# Editing a minibinder against a cyclophilin-like domain-containing protein

The target is a cyclophilin-like domain-containing protein, possibly just one domain of it.

Target sequence: MASYKFFKGLVSLYVLFSVTSASYAIKPQGKNQQRGSMMKIRIDIDGTQQPLFATLAMSPTVEDFAKQLPLTLMLKDYDSTEKIADLPTKLTTQNAPHGYTGNAGDLTYYAPWGNLAFFYKDSHVGYANGLIFLGKLDAIPQAFKQKQQIKISISQIK

Starting binder: MSPEMEKAVDPEVINENFEFGIALAEAGSEERREELREAQERAEEIIERIAEADDPREEIRELRRTLEEAGMMTYGFKRGVDQLEEAAAA

Here is the predicted structure of the unmutated complex.
């Protein structure tokens, strides 16, 4: 395999080579939107009985995310600080701040690669251009610290 | 999404030009700006060599050092370099 072709695609076409998780994607669902400043989601972790919950701060990005729910994703570890998975469709960045510093407990979206990122430890790098805060996990599951890959299902709570 | 906001967070914009562009705009001295321009030029040259190499592992290490020495190992660059290292090791 010619690594230079892979890197050139990575630098110039980040979006294309961040797509390997797309095969786990579920078709986006309905258009209904929640009102108010907050939205709650339920995250079921394969192999555990206790669901995880998160509270999202409403924004155009979070509204876009909600339209894709429910989702099933295969999370993989990155940098021993976060679990990530590509979304089937990129989210809007309308009105999003330039960047964000990922801290333990954050649920975020990294726009350059089109992935969700669940931080279970503070980012080693700090501020990231293109990282968008979505909300907070109610708790950091022990599985995020113990496993390299985790299958999850995300749904909106009515 | 506005076209301007979509451009600002587009992965194609968050390549070396985007990361260095932000750093240059935020630089507090001409000395820092010159350091950044030199690092950007070296990084571009290294990336070209990576693209042409059959085994780019040394060039990838050189890219990491170049970015680190310039204080430019941003989250975006780290994601990219880590992925290159993983791919070259496979």
């Amino acid at each position: 395999m010619a690594s230079y072709k892979f890197f050139k695609g990575l630098v110039s076409l980040y979006v294309l080579f961040s797509v390997t998780s797309a095969s786990y994607a579920i078709k986006p669902q309905g258009k209904n939107q929640q009102r108010g400043s907050m939205m709650k989601i339920r995250i079921d972790i394969d192999g555990t009985q206790q669901p995880l919950f998160a509270t999202l701060a409403m924004s155009p990005t979070v509204e876009d995310f909600a339209k894709q729910l429910p989702l099933t994703l295969m999370l993989k570890d990155y940098d021993s600080t976060e679990k990530i998975a590509d979304l089937p469709t990129k989210l809007t960045t309308q009105n999003a701040p330039h960047g964000y510093t990922g801290n333990a407990g954050d649920l975020t979206y990294y726009a350059p690669w089109g992935n969700l990122a669940f931080f279970y430890k503070d980012s080693h790098v700090g501020y990231a251009n293109g990282l968008i805060f979505l909300g907070k996990l109610d708790a950091i599951p022990q599985a995020f610290k113990q496993k390299q890959q985790i299958k999850i299902s995300i749904s909106q709570i009515k | 999404m506005s076209p301007e906001m979509e451009k600002a967070v587009d992965p194609e914009v968050i390549n070396e030009n985007f990361e260095f562009g932000i750093a240059l705009a935020e630089a507090g001295s001409e000395e820092r700006r010159e350091e950044l321009r030199e690092a950007q030029e070296r990084a571009e040259e290294i990336i070209e060599r990576i693209a042409e190499a059959d085994d780019p592992r040394e060039e990838i290490r050189e890219l990491r050092r170049t970015l680190e020495e310039a204080g430019m190992m941003t989250y975006g660059f780290k994601r990219g370099v880590d992925q290159l290292e993983e791919a070259a090791a496979a």

All structures and outcomes here are computed, and no experiment supports any statement about binding.

## Variant 1: N15D, K78L, R79D

What do these edits in helices 1 and 4 do to the starting binder?

Result: They are expected to hurt badly, and no reliable pose emerges. Binder Lys78 originally forms a salt bridge with target Asp79, while binder Arg79 lies against target Tyr78, Tyr110 and Trp113 and hydrogen-bonds to Asn115. Stripping positive charge near an acidic target residue is a plausible cause, but the edits' effects cannot be separated.

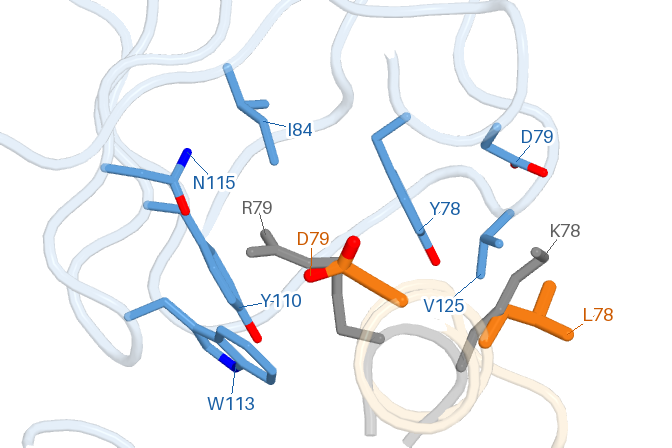
R79D and K78L overlaid on the earlier pose near target Tyr78, Asp79 and Trp113, with old side chains gray, new ones orange and target residues blue. Each close-up shows one of several predicted models, with close polar atoms joined by dashes; the description keeps to bonds found in a majority of the models.

## Variant 2: M5F, P11Y, F18K

How does the starting binder respond to these helix 1 edits?

Result: The modelled interface improves, making this the running best. Binder Pro11 has no lasting contact, whereas Tyr11 hydrogen-bonds to target Tyr110 and Trp113 and rests on Pro112 and Trp113. Binder Lys18 only grazes target Asn129, which Phe18 packs against, and position 5 stays unengaged. Tyr11 may drive the gain, though it is not tested alone and the pose moves.

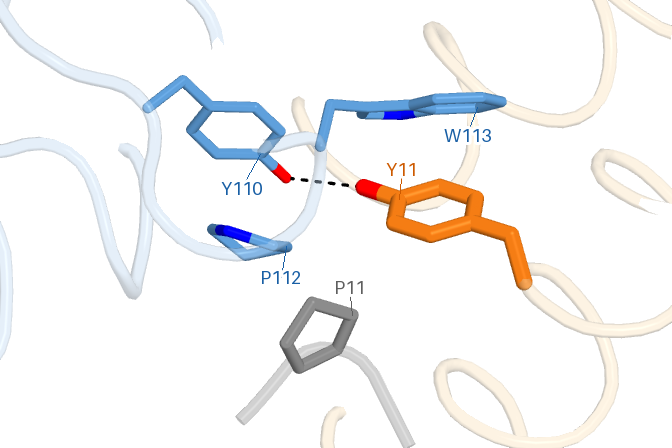
P11Y beside target Tyr110, Pro112 and Trp113, with the old binder overlaid on the new pose.

## Variant 3: Y11R

What happens when arginine replaces the new tyrosine?

Result: Y11R comes out ahead in the prediction and is carried forward. In a shifted pose, binder Arg11 gives up the tyrosine's hydrogen bond to target Tyr110 but forms a salt bridge with Asp86, bonds to the Trp113 backbone and still packs on Trp113. Its long, positively charged side chain seems suited to an aromatic surface with an acid nearby.

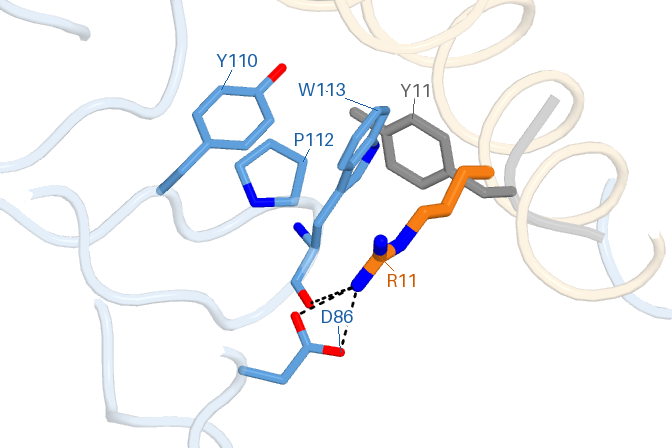
Y11R with target Asp86, Tyr110, Pro112 and Trp113.

## Variant 4: E44M

Does a hydrophobic residue at this helix 2 position change anything?

Result: The prediction is essentially level, so the running best stands. Neither Glu44 nor Met44 holds a steady target contact in this comparison, which probably explains the tolerance.

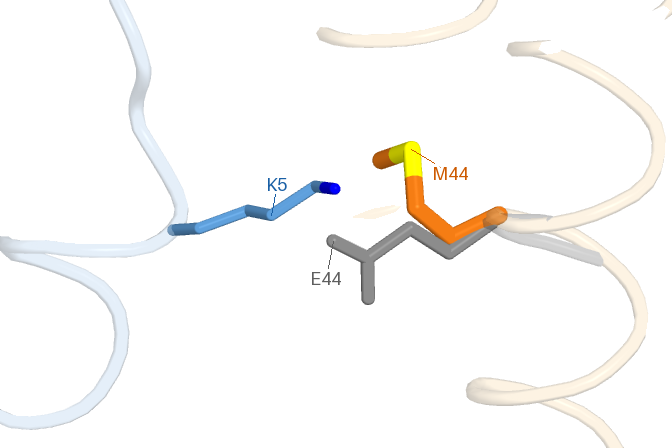
E44M near target Lys5, with the old binder overlaid on the new pose.

## Variant 5: N15W

How does a large aromatic fare at position 15 of helix 1?

Result: The modelled interface deteriorates sharply, and the edit is dropped. Binder Asn15 only brushes target Tyr110 and Trp113. The tryptophan reaches target Pro112, but the pose shifts, costing binder Lys7 its salt bridge with target Asp86 and binder Arg11 its bond to the target's Trp113 backbone. The ring may be too bulky here.

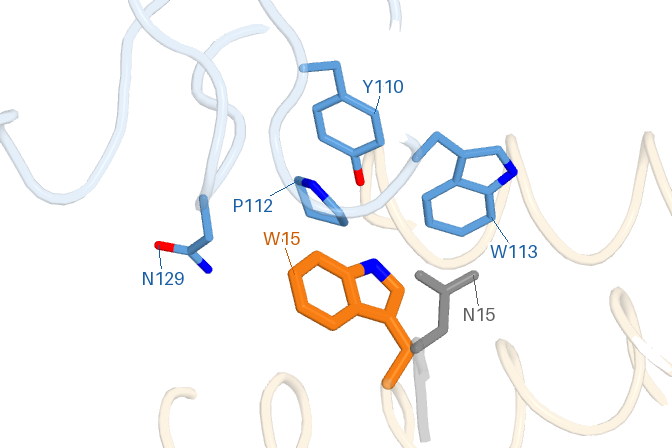
N15W among target Tyr110, Pro112, Trp113 and Asn129.

## Variant 6: D82A

What follows from trimming this helix 4 aspartate to alanine?

Result: D82A falls far behind the running best in the prediction, with no dependable pose. Binder Asp82 hydrogen-bonds to target Tyr78 and packs against it. Alanine cannot accept that bond, suggesting that this polar contact helps anchor helix 4.

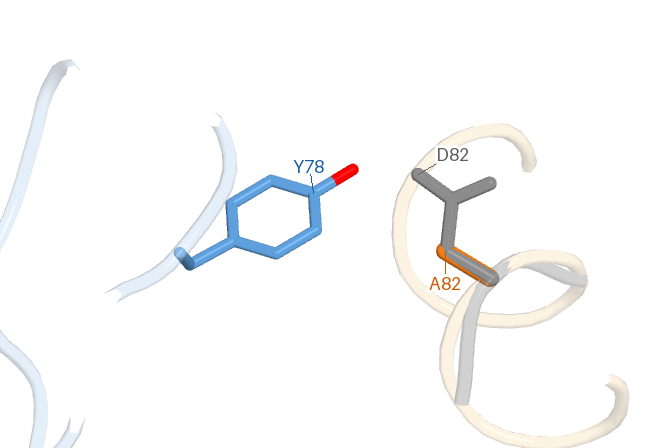
D82A overlaid on the earlier pose beside target Tyr78.

## Variant 7: A51G

What is the effect of glycine at this helix 2 position?

Result: The modelled interface is about as good as before, and the edit is not kept. Binder Ala51 touches target Tyr4, while Gly51, in a shifted pose, has no steady partner. That small contact appears dispensable.

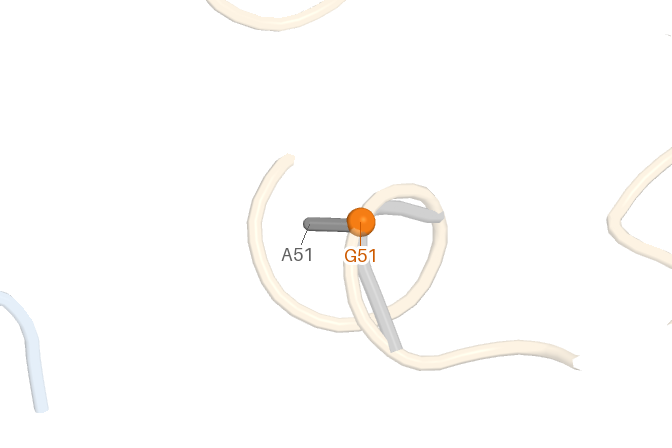
A51G, with the old binder overlaid on the new pose and no target residue close enough to draw.

## Variant 8: K18F

What happens when position 18 returns to its starting phenylalanine?

Result: The edit is expected to help and joins the running best. Binder Lys18 lies against target Val15 and Pro112, whereas Phe18 covers Pro112, Asn129 and Gly130. Binder Ile14 also gains packing on target Pro112, and binder Asn15 now packs on and hydrogen-bonds to target Trp113. A flat ring probably fits these loops better than a flexible, charged chain.

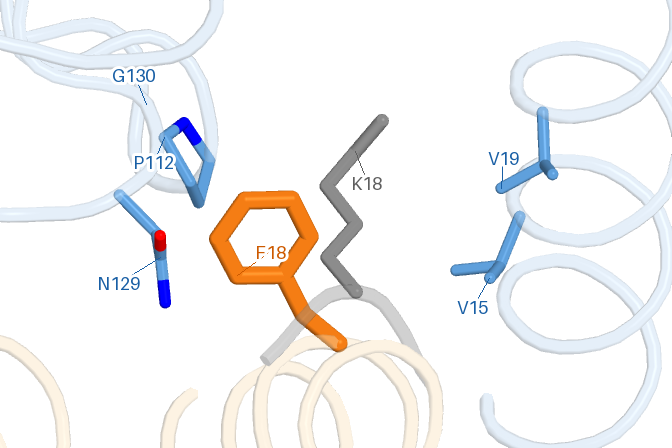
K18F with target Val15, Pro112, Asn129 and Gly130.

## Variant 9: D10E, N17F, E38R

How do these edits in helices 1 and 2 fare together?

Result: The variant comes out far behind in the prediction and is discarded. Binder Asn17 hydrogen-bonds to target Ser12 and the Lys8 backbone, while Phe17 keeps only packing on target Val11. Positions 10 and 38 have no steady contacts before or after. The pose moves, and binder Lys7 and Arg11 both lose target Asp86. That displacement may explain the decline, but no single edit can be blamed.

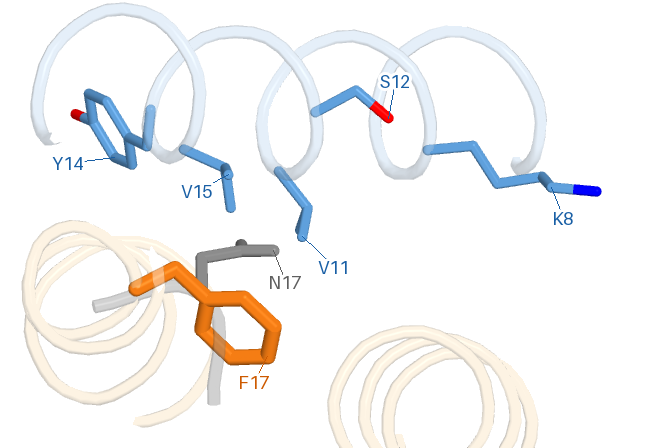
N17F near target Lys8, Val11, Ser12 and Val15.

## Variant 10: I14Q, N17R, F18Y

What comes of changing these neighbours on helix 1?

Result: The prediction hardly moves, leaving the running best in place. Binder Gln14 only skims target Pro112, where Ile14 packs, and Arg17 loses Asn17's contacts. Binder Tyr18 retains packing on target Pro112 and Asn129 and adds a hydrogen bond to the Gly130 backbone. Gains and losses may cancel, or each may be small.

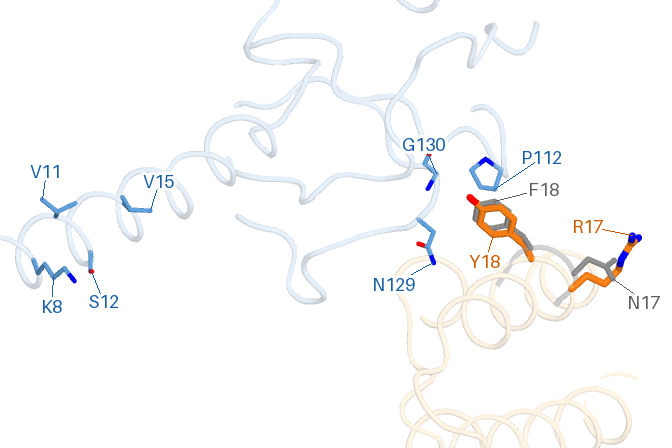
F18Y and N17R with target Lys8, Ser12, Pro112, Asn129 and Gly130.

## Variant 11: E38R

What does this charge reversal in helix 2 do alone?

Result: It is expected to make little difference and is not adopted. Neither side chain engages the target steadily. E38R by itself is therefore unlikely to account for the decline in variant 9.

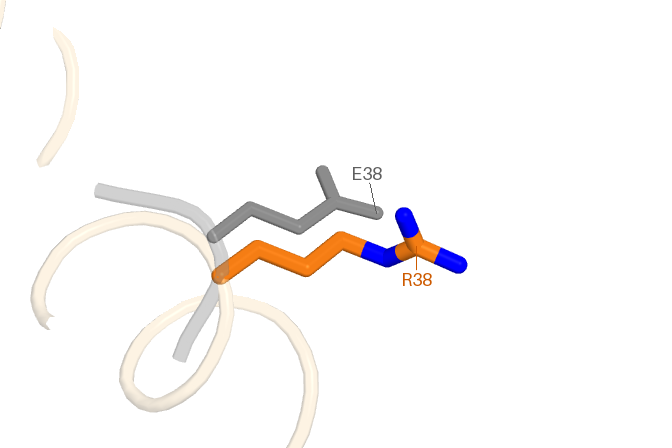
E38R, with no target residue close enough to draw.

## Variant 12: R11F

How does phenylalanine compare with arginine at position 11?

Result: The modelled interface deteriorates, so Arg11 stays. Binder Phe11 packs on target Tyr110, Pro112 and Trp113, but forms neither the Asp86 salt bridge nor the backbone hydrogen bond. Binder Ile14 and Asn15 also lose their hold on that loop. Since arginine beats tyrosine too, its charged tip seems more valuable than aromatic packing.

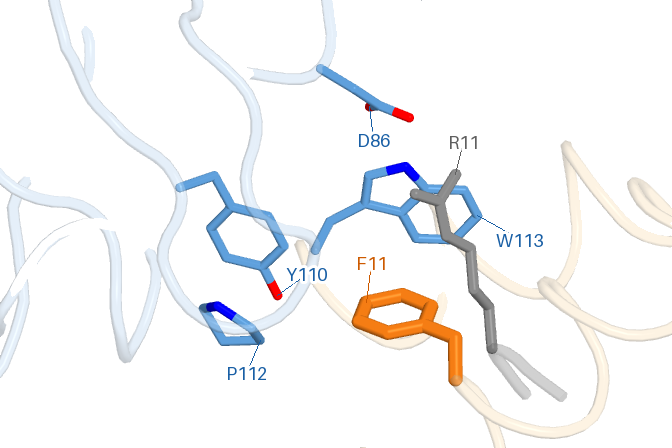
R11F beside target Asp86, Tyr110, Pro112 and Trp113.

## Variant 13: N17H

What does histidine do in place of Asn17?

Result: The variant ties roughly with the running best in the prediction and is set aside. Binder His17 keeps none of Asn17's contacts with target Lys8, Val11 and Ser12. Those contacts thus appear optional, and their loss is probably not what undermines variant 9.

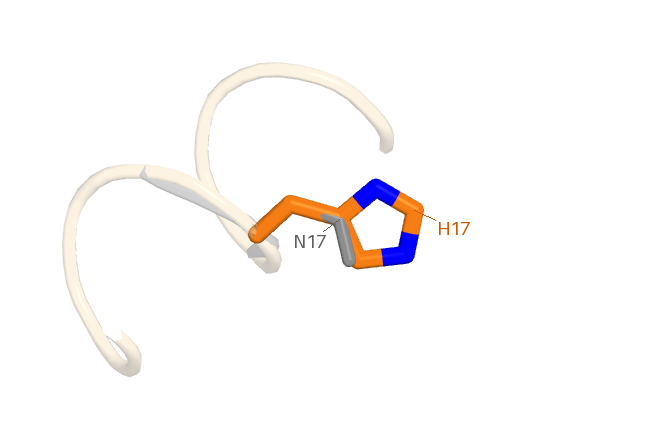
N17H, with the old binder overlaid on the new pose and no target residue close enough to draw.

## Variant 14: G76A

What does an added methyl group do here in helix 4?

Result: G76A is expected to hurt greatly and is rejected. Binder Gly76 and Ala76 both make only glancing contact with target Tyr110 and Trp113, so the contacts do not explain the result. There may simply be no room for a side chain.

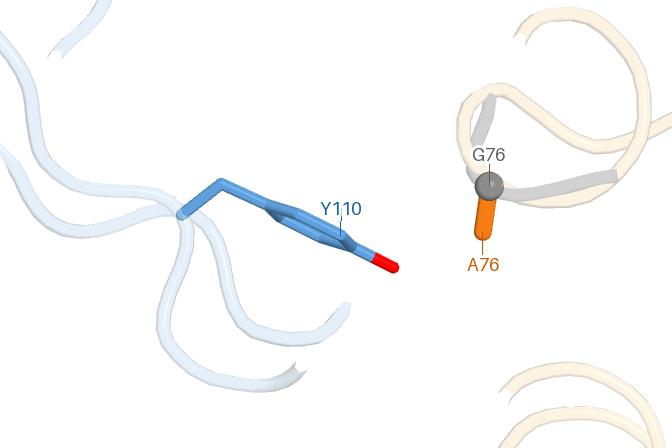
G76A next to target Tyr110.

## Variant 15: E16W, Y75I, R79S

How does this combination across helices 1 and 4 perform?

Result: It lands far behind in the prediction, without a trustworthy pose, and is not kept. In the running best, binder Glu16 forms a salt bridge with target Lys8. Binder Tyr75 hydrogen-bonds to target Glu82 and packs on Tyr110, Val125 and Ala128, and binder Arg79 contacts target Tyr78, Trp113 and Asn115. The replacements lack the charge or reach to copy these interactions, though their separate costs are unknown.

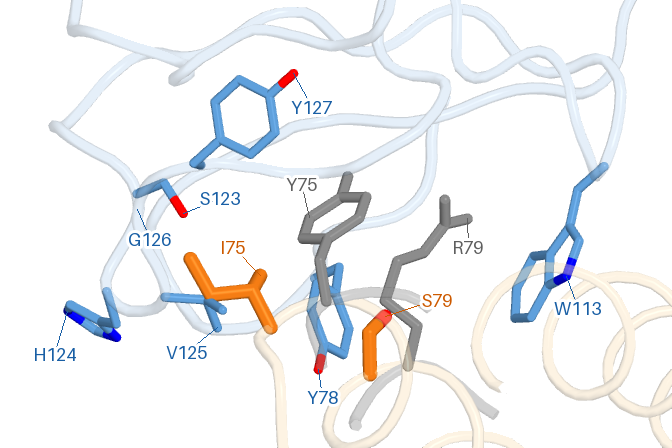
Y75I and R79S overlaid on the earlier pose near target Tyr78, Trp113 and Val125.

## The overall best

Variant 8 is the overall best, with a confidently modelled interface that comes out far ahead of the start. Because position 18 reverts, its net edits are just M5F and P11R, and Phe5 has no steady target contact.

Final binder: MSPEFEKAVDREVINENFEFGIALAEAGSEERREELREAQERAEEIIERIAEADDPREEIRELRRTLEEAGMMTYGFKRGVDQLEEAAAA

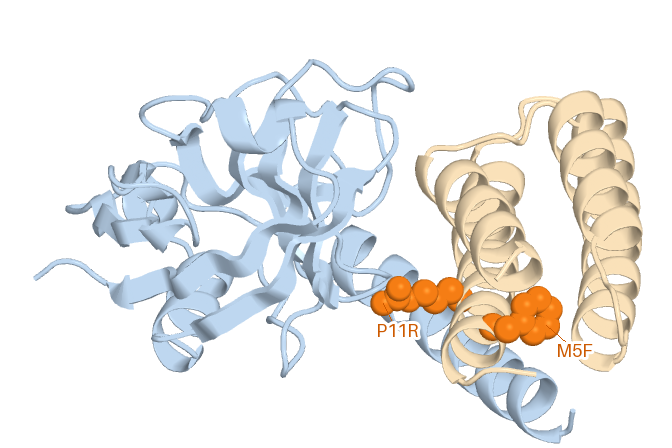
The final complex, with the target pale blue, the binder pale orange and side chains differing from the start as orange spheres.

## What this target wants

On binder helix 1, the predictions favor arginine at 11, reaching target Asp86 and Trp113, and an aromatic ring at 18, covering target Pro112, Asn129 and Gly130. Between them, the small, polar Asn15 fares much better than tryptophan.

On helix 4, they favor glycine at 76 and a hydrogen-bond acceptor, Asp82, facing target Tyr78. Binder Tyr75, Lys78 and Arg79 also appear worth keeping, the tyrosine for target Glu82 and its hydrophobic neighbours, the basic pair for the region around target Tyr78 and Asp79. They are only ever edited in groups, however.

Binder positions 38, 44 and 51 tolerate the edits tried, as 17 does histidine. The predictions argue against adding bulk at 15 or 76, trimming Asp82, or trading Arg11's salt bridge for packing alone.